Biochemist: The target is a bacterial DNA-(apurinic or apyrimidinic site) lyase: MGPEPLSVDFTADYLHDALCGSKRSVKTALMDSRIVVGVGNIYANEALFHCGIAPQRPAGALSREEWKRVTESVIRVLQQAIRKGGTTLNDFRNGLGEPGFFQADLAVYDQEEQPCRRCGRPICRVVLQGRSTFYCPVCQK

The starting antibody Fv, numbered sequentially along each chain, is: VH: QVQLQQPGSELVRPGASVKLSCKASGYGVILIGIHWVKQRPGQGLEWIGNIYAEYGRINYNEKFKRKATLTVDTSSNTAYMELSSLTSEDSAVYFCTVLQFSYWGQGTSVTVSS VL: DVVMTQTPLSLPVSLGDQASISCRSSQSLLGKSGKTYLHWYLQKPGQSPKLLIYKVSNRFSGVPDRFSGSGSGTDFTLKISRVEAEDLGVYFCSQQRGIEVTFGGGTKLEIK

A model of the two together, with the target as the first chain:
Amino acid sequence: MGPEPLSVDFTADYLHDALCGSKRSVKTALMDSRIVVGVGNIYANEALFHCGIAPQRPAGALSREEWKRVTESVIRVLQQAIRKGGTTLNDFRNGLGEPGFFQADLAVYDQEEQPCRRCGRPICRVVLQGRSTFYCPVCQK
Amino acid sequence: QVQLQQPGSELVRPGASVKLSCKASGYGVILIGIHWVKQRPGQGLEWIGNIYAEYGRINYNEKFKRKATLTVDTSSNTAYMELSSLTSEDSAVYFCTVLQFSYWGQGTSVTVSS
Amino acid sequence: DVVMTQTPLSLPVSLGDQASISCRSSQSLLGKSGKTYLHWYLQKPGQSPKLLIYKVSNRFSGVPDRFSGSGSGTDFTLKISRVEAEDLGVYFCSQQRGIEVTFGGGTKLEIK
Repeated sequence: MGPEPLSVDFTADYLHDALCGSKRSVKTALMDSRIVVGVGNIYANEALFHCGIAPQRPAGALSREEWKRVTESVIRVLQQAIRKGGTTLNDFRNGLGEPGFFQADLAVYDQEEQPCRRCGRPICRVVLQGRSTFYCPVCQK
Repeated sequence: QVQLQQPGSELVRPGASVKLSCKASGYGVILIGIHWVKQRPGQGLEWIGNIYAEYGRINYNEKFKRKATLTVDTSSNTAYMELSSLTSEDSAVYFCTVLQFSYWGQGTSVTVSS
Repeated sequence: DVVMTQTPLSLPVSLGDQASISCRSSQSLLGKSGKTYLHWYLQKPGQSPKLLIYKVSNRFSGVPDRFSGSGSGTDFTLKISRVEAEDLGVYFCSQQRGIEVTFGGGTKLEIK
């Protein structure tokens, strides 16, 4: 099992070293509990939007600076999910497989064709490793 | 749970401007999209626009582009809508709302009177 | 511009009656994902609107099962199986496909 996102062991250096040479998408790698525990499909999508990283990118191709952006974004998204509507860590986990969570005010997840909050372009959907993946094709590279 | 506080009423003169506030608790206003809606007495609802302060994006209904200006002050956790060049047609209740219109403020009743 | 048309404008009922409210859009509200961005709200006197039904037929948290929504494309219906006093007020539909949001003109549910 990998570290939890709020632990001192969850760092950009850790991710860069653990995923060096990996051909898996960065989104798939973030959902692997051997890499990091507690990041589900909804919040992997949200974290990659907030840091501007395309979910399809091979994890081994991310630079150390890009991993810094990813780790900071994962931590930020988790902390804010806990605070939305006065939620707890259990509520964060309840969002992991619950499609149609209307009140969550999500930026990209389940927002296909809706305008991107940053640039206004339609949000795209692709399937990665059998899971729906949502992203802004302009804001995420 | 998010709560939105709006002042109950504003009495303003024709031709003046008014700046309506929407103070949030439970969420930072920079982290959520904030919508504004107008309701004249006995009439339906009109969407004015929204602001996503985190991303620097503001969208206006074309009807209100020359009337409304949306801003956010993160230090006071408050969203604002300024209405300019007020006329009697601007007399209405103005709501702020968040989380895809699932939570609403109580509304501010603006009366434009000489 | 998507125009939302509600009928009737006023719907007098007796408590316990079934009520049915119609909403029609000038354009299809069906998105590419198969989702339809049509929602229903209730505004009680002196209060702000409250969400009842989202995406045609999904009841919002805490909404009683006597409320149901249906429809597709451009024609949508909100039904109340047995009207209670707390259900009285003005009902609005809305469309939220894309950036702009428009609301129907409202239907007042009131006692005969």

Structural biologist: Every structure and binding outcome here comes from prediction rather than measurement.

Biochemist: The first substitution is H:Ile32 to Leu, in CDR-H1, with H: and L: marking the antibody's chains and target residues unprefixed. The isoleucine only grazes Asp105. Is the change favourable?

Structural biologist: No, it is predicted to be unfavourable, so the starting design remains the parent. The variant has no reliable pose, leaving no contacts to explain why.

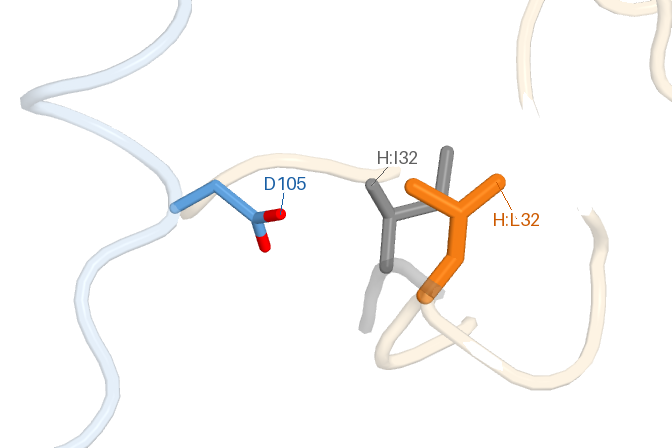
H:Ile32 to Leu near Asp105, with the old side chain gray, the new one orange and target residues blue. Dashes in these pictures mark polar contacts in a single prediction; some don't hold up in repeat predictions, and the text doesn't count them.

Biochemist: H:Leu99, in CDR-H3, rests against Asp105. Does H:Leu99 to Gly outperform the parent?

Structural biologist: It does in the prediction, and becomes the new parent. Glycine makes little contact itself, but H:Val2, H:Tyr27 and H:Ile32 now gather around Phe101. Removing the leucine probably makes room for that ring, outweighing lost contacts with Glu113, Gln114 and Arg117.

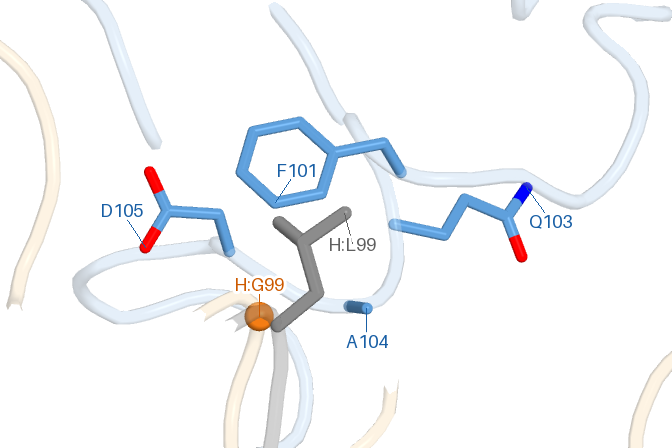
H:Leu99 to Gly, with Phe101, Gln103, Ala104 and Asp105.

Biochemist: H:Tyr103, in CDR-H3, lies against Phe101, while L:Ser33, in CDR-L1, hydrogen-bonds to Glu112. What should H:Tyr103 to Met with L:Ser33 to Ala do to binding?

Structural biologist: Probably nothing, so the parent stays. Methionine leaves Phe101, as does H:Val2. Alanine loses the side-chain hydrogen bond but touches Glu112 and bonds to Glu113 through its backbone. Gains and losses may cancel.

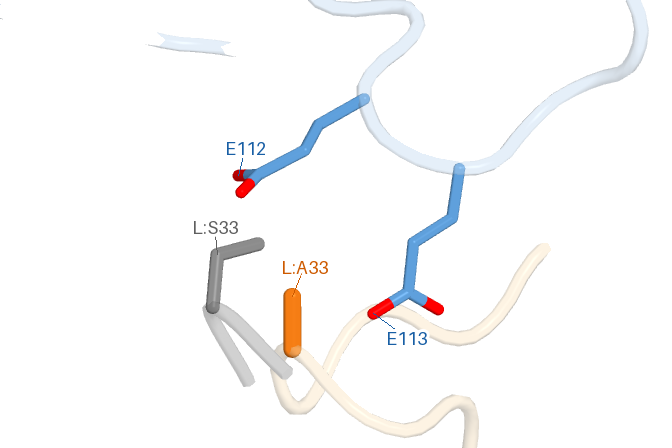
L:Ser33 to Ala, with Glu112 and Glu113.

Biochemist: H:Ile32 now sits against Phe101. Is H:Ile32 to Asn favourable?

Structural biologist: No, the prediction is unfavourable. Asparagine contacts Asp105 instead, and H:Val2, H:Tyr27 and H:Val98 all lose Phe101. The isoleucine's shape and nonpolar surface seem to support that whole cluster, so it stays.

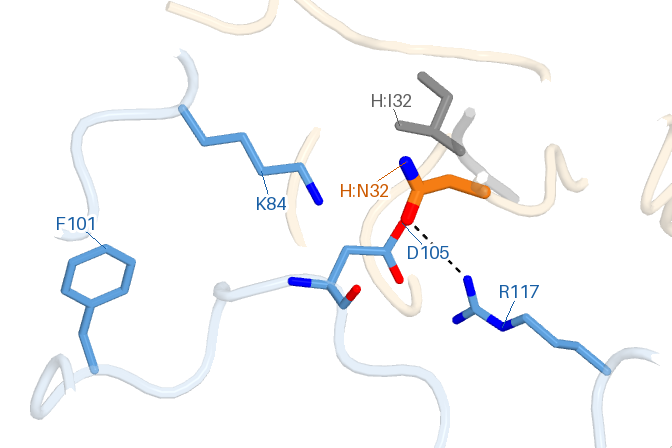
H:Ile32 to Asn, with Lys84, Phe101, Asp105 and Arg117.

Biochemist: Its neighbour H:Leu31 only brushes Arg76, Gln80 and Asp105. Does H:Leu31 to Asp beat the parent?

Structural biologist: Yes, it is predicted to, and it is carried forward. Aspartate forms a salt bridge with Arg76 and a hydrogen bond with Gln80. It likely engages this polar helix face better than the loosely placed leucine did.

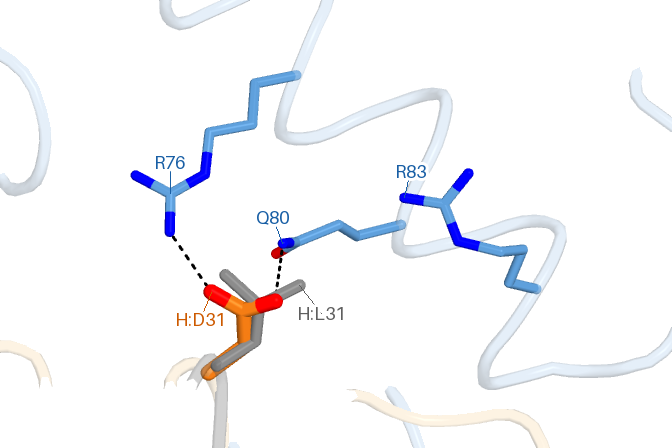
H:Leu31 to Asp, with Arg76, Gln80 and Arg83.

Biochemist: H:Gln100, in CDR-H3, hydrogen-bonds to Gln111. L:Tyr37, in CDR-L1, bonds to the Glu112 backbone and touches Gln114. What would you expect from H:Gln100 to Lys with L:Tyr37 to Arg?

Structural biologist: Probably stronger binding, and both join the parent. Lysine bonds to the Leu106 backbone and lies along Gln111, though close to the like-charged Arg117. Arginine bonds to the backbones of Asp110 and Glu112 and contacts Gln111 and Gln114. Positive hydrogen-bond donors plausibly suit this acidic loop, but neither can be credited alone. Meanwhile, H:Asp31 loses its bond to Gln80.

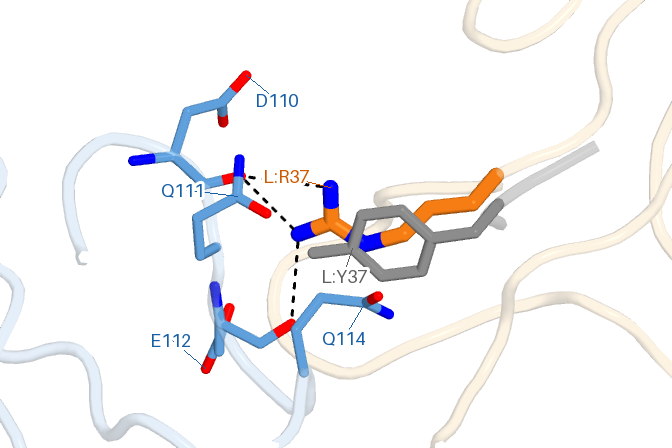
L:Tyr37 to Arg, with Asp110, Gln111, Glu112 and Gln114.

Biochemist: Is H:Ile32 to His favourable, with the isoleucine still against Phe101?

Structural biologist: No, it is computed to be unfavourable and is dropped. Histidine hydrogen-bonds to Lys84 and the Asp105 backbone but leaves Phe101, while H:Tyr27 loses its bond to the Lys84 backbone. The new polar bonds apparently cannot replace the isoleucine's fit.

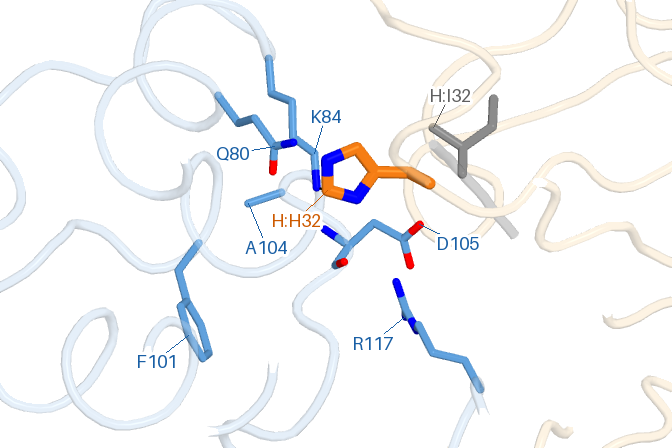
H:Ile32 to His, with Gln80, Lys84, Phe101, Ala104, Asp105 and Arg117.

Biochemist: H:Asp31 now only skims Arg76, Lys84, Asp105 and Arg117, and L:Val101, in CDR-L3, has no lasting target contact. Does H:Asp31 to Phe with L:Val101 to Pro outperform the parent?

Structural biologist: No, predicted performance is on par, and neither is kept. Phenylalanine lies against Arg76, and proline makes no steady contact. With the aspartate's salt bridge already faded, a ring against the arginine may be a fair exchange.

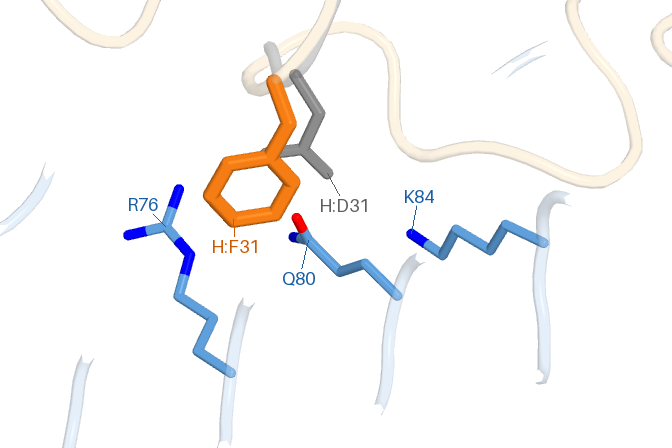
H:Asp31 to Phe, with Arg76, Gln80 and Lys84.

Biochemist: H:Gly28, in CDR-H1, has no consistent contact. What should H:Gly28 to Asp do?

Structural biologist: Probably nothing to binding, so glycine stays. The aspartate just reaches Lys84, seemingly too loosely for the opposite charges to count.

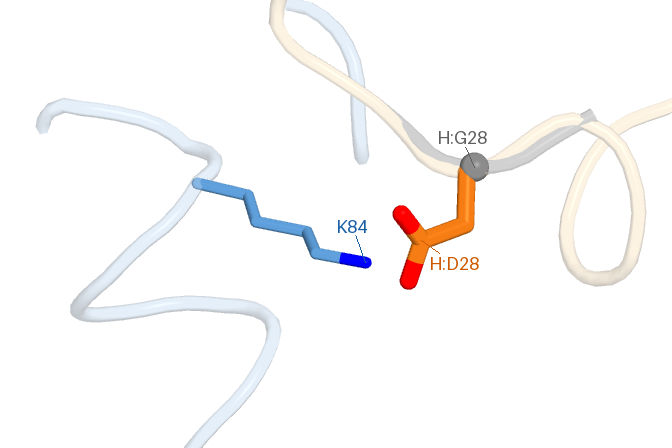
H:Gly28 to Asp, with Lys84.

Biochemist: L:Ser61, in CDR-L2, touches the target's Pro99. Is L:Ser61 to Thr favourable?

Structural biologist: It is predicted to be neutral, and is not adopted. Threonine loses the contact, which suggests it contributes little.

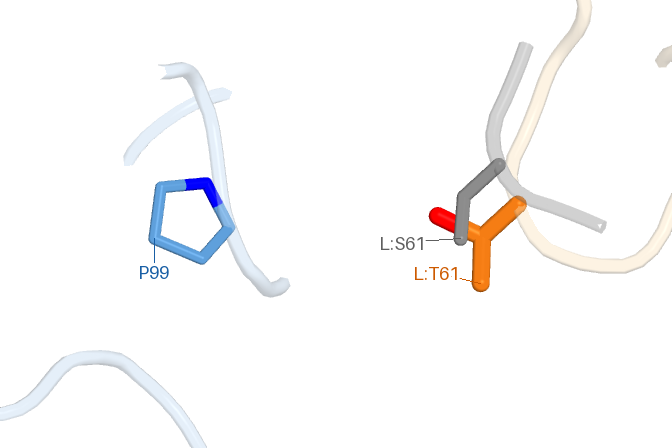
L:Ser61 to Thr, with Pro99.

Biochemist: H:Arg57, in CDR-H2, lies against Arg117 and Cys119. Does H:Arg57 to Phe beat the parent?

Structural biologist: No, it is predicted to bind far more weakly, so arginine stays. The ring actually touches more, from Arg117 through Gly120, but H:Lys100 loses Leu106 and Gln111. A rigid ring here may shift the antibody and pull CDR-H3 off its partners.

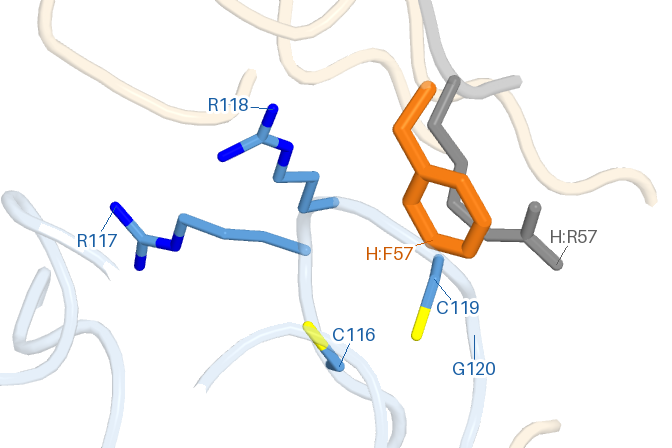
H:Arg57 to Phe, with Cys116, Arg117, Arg118, Cys119 and Gly120.

Biochemist: What would H:Ile32 to Arg do, replacing the isoleucine beside Phe101?

Structural biologist: Probably weaken binding, so the parent stands. Arginine keeps Phe101, reaches Phe102 and forms a salt bridge with Asp105, but brings positive charge near Lys84. H:Tyr27 loses its bond to the Lys84 backbone, and H:Lys100 loses Leu106 and Gln111. Since leucine, asparagine and histidine also fall short, isoleucine's compact, beta-branched shape may be what matters.

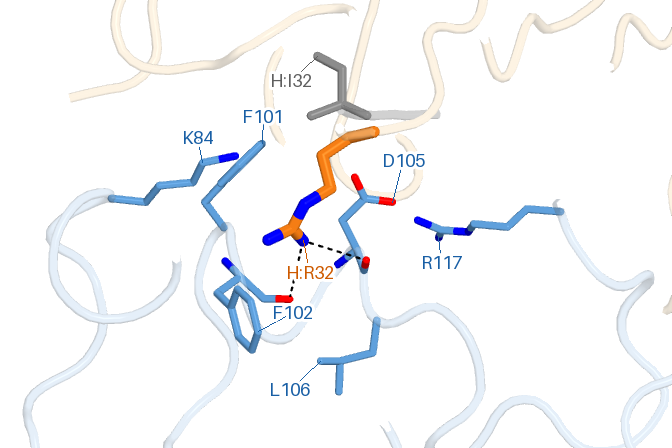
H:Ile32 to Arg, with Lys84, Phe101, Phe102, Asp105, Leu106 and Arg117.

Biochemist: H:Gly33, in CDR-H1, grazes Asp105. L:Lys35, in CDR-L1, forms a salt bridge with Asp110, and L:Arg97, in CDR-L3, bonds to Gln114 through its backbone. Are H:Gly33 to Asn, L:Lys35 to Asn and L:Arg97 to Ser favourable together?

Structural biologist: No, the prediction is unfavourable, and all are dropped. Both asparagines make only faint contact, while serine keeps the backbone bond. The lost Asp110 salt bridge is a plausible cause, though this round cannot separate the three.

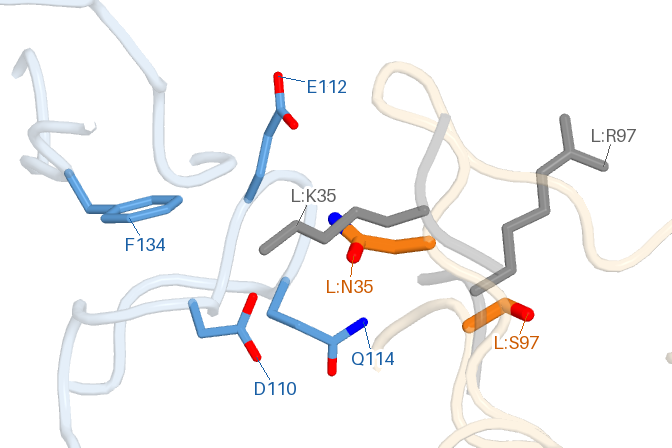
L:Lys35 to Asn and L:Arg97 to Ser, with Asp110, Glu112, Gln114 and Phe134.

Biochemist: H:Gly28 and the framework residue L:Tyr54 lack steady contacts, and H:Asp31 has only faint ones, including Arg76. Do H:Gly28 to Asp, H:Asp31 to Phe and L:Tyr54 to Arg together outperform the parent?

Structural biologist: Yes, according to the prediction, and all three are carried forward. H:Asp28 forms a salt bridge with Arg83, H:Phe31 rests on Arg76 and Gln80, and L:Arg54 brushes Ala104. Neither heavy-chain substitution helped in its earlier round, so they may cooperate along the helix, or the arginine may contribute indirectly.

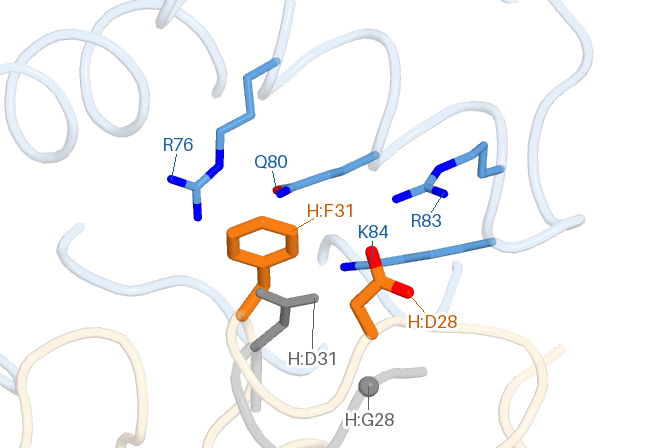
H:Asp31 to Phe and H:Gly28 to Asp, with Arg76, Gln80, Arg83 and Lys84.

Biochemist: With H:Asp28 paired to Arg83, what should H:Asp28 to Glu do?

Structural biologist: Probably nothing, so aspartate stays. The longer glutamate holds no steady contact, yet predicted binding is similar, which argues against that salt bridge being essential.

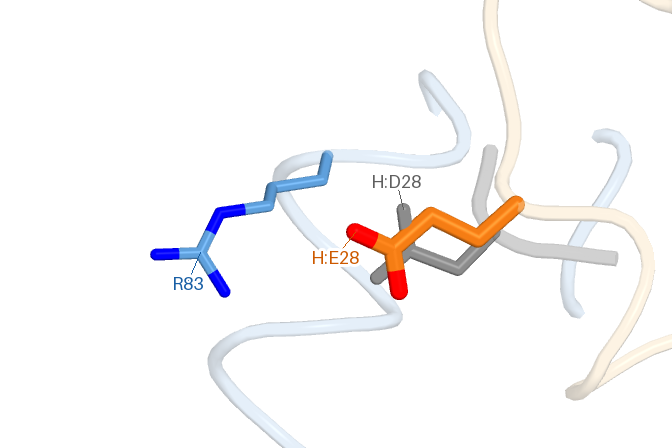
H:Asp28 to Glu, with Arg83.

Biochemist: H:Tyr103 still lies against Phe101. Is H:Tyr103 to Phe favourable?

Structural biologist: It is predicted to be neutral, and tyrosine stays. Phenylalanine keeps the same ring contact, so the hydroxyl seems dispensable.

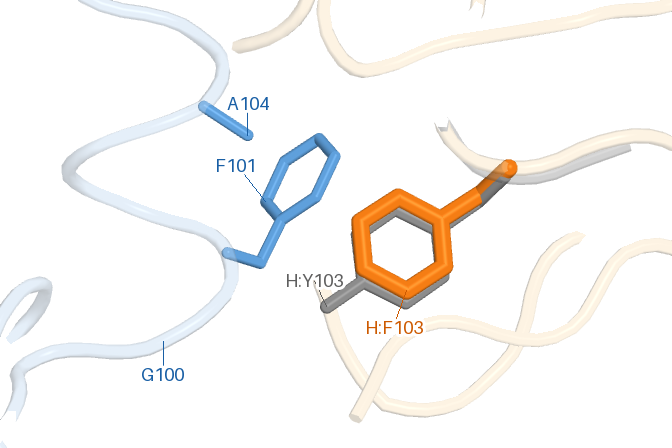
H:Tyr103 to Phe, with Gly100, Phe101 and Ala104.

Biochemist: Which design is best overall?

Structural biologist: The one combining H:Asp28, H:Phe31, H:Gly99, H:Lys100, L:Arg37 and L:Arg54. It has a confidently modelled interface and is predicted to bind far better than the start: VH: QVQLQQPGSELVRPGASVKLSCKASGYDVIFIGIHWVKQRPGQGLEWIGNIYAEYGRINYNEKFKRKATLTVDTSSNTAYMELSSLTSEDSAVYFCTVGKFSYWGQGTSVTVSS VL: DVVMTQTPLSLPVSLGDQASISCRSSQSLLGKSGKTRLHWYLQKPGQSPKLLIRKVSNRFSGVPDRFSGSGSGTDFTLKISRVEAEDLGVYFCSQQRGIEVTFGGGTKLEIK

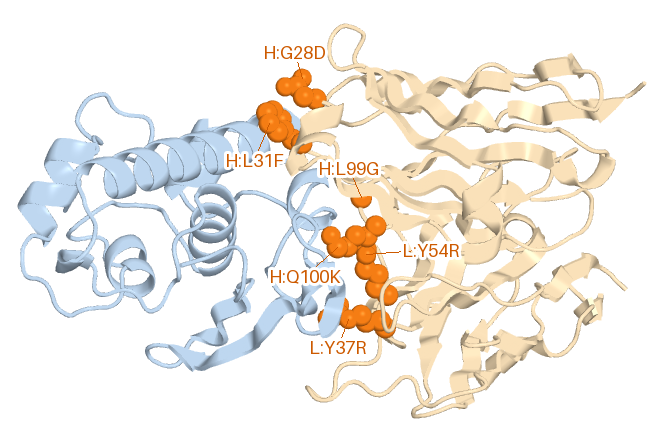
The whole final complex, target pale blue and binder pale orange, with side chains that differ from the start as orange spheres.

Biochemist: What does this target want from a binder?

Structural biologist: The predictions favour a nonpolar cradle for Phe101, built from H:Val2, H:Tyr27, H:Ile32, H:Val98 and a ring at H:103, with glycine at H:99 leaving room. Around Asp105 and Asp110 to Glu112, they favour positive side chains: H:Lys100, L:Lys35, L:Arg37 and L:Lys55. H:Tyr52, H:Tyr55 and H:Arg57 cover Arg117 and its neighbours, while CDR-L3 bonds to Gln114 through its backbone. The helix carrying Arg76 and Arg83 accepts acids and a ring, from H:Glu54, H:Asp28 and H:Phe31, with some latitude.

They disfavour replacing H:Ile32, putting phenylalanine at H:57 and, less certainly, removing the charge at L:35. Above all, avoid gaining local contacts at the expense of the Phe101 cradle or the hold H:Lys100 has on the target.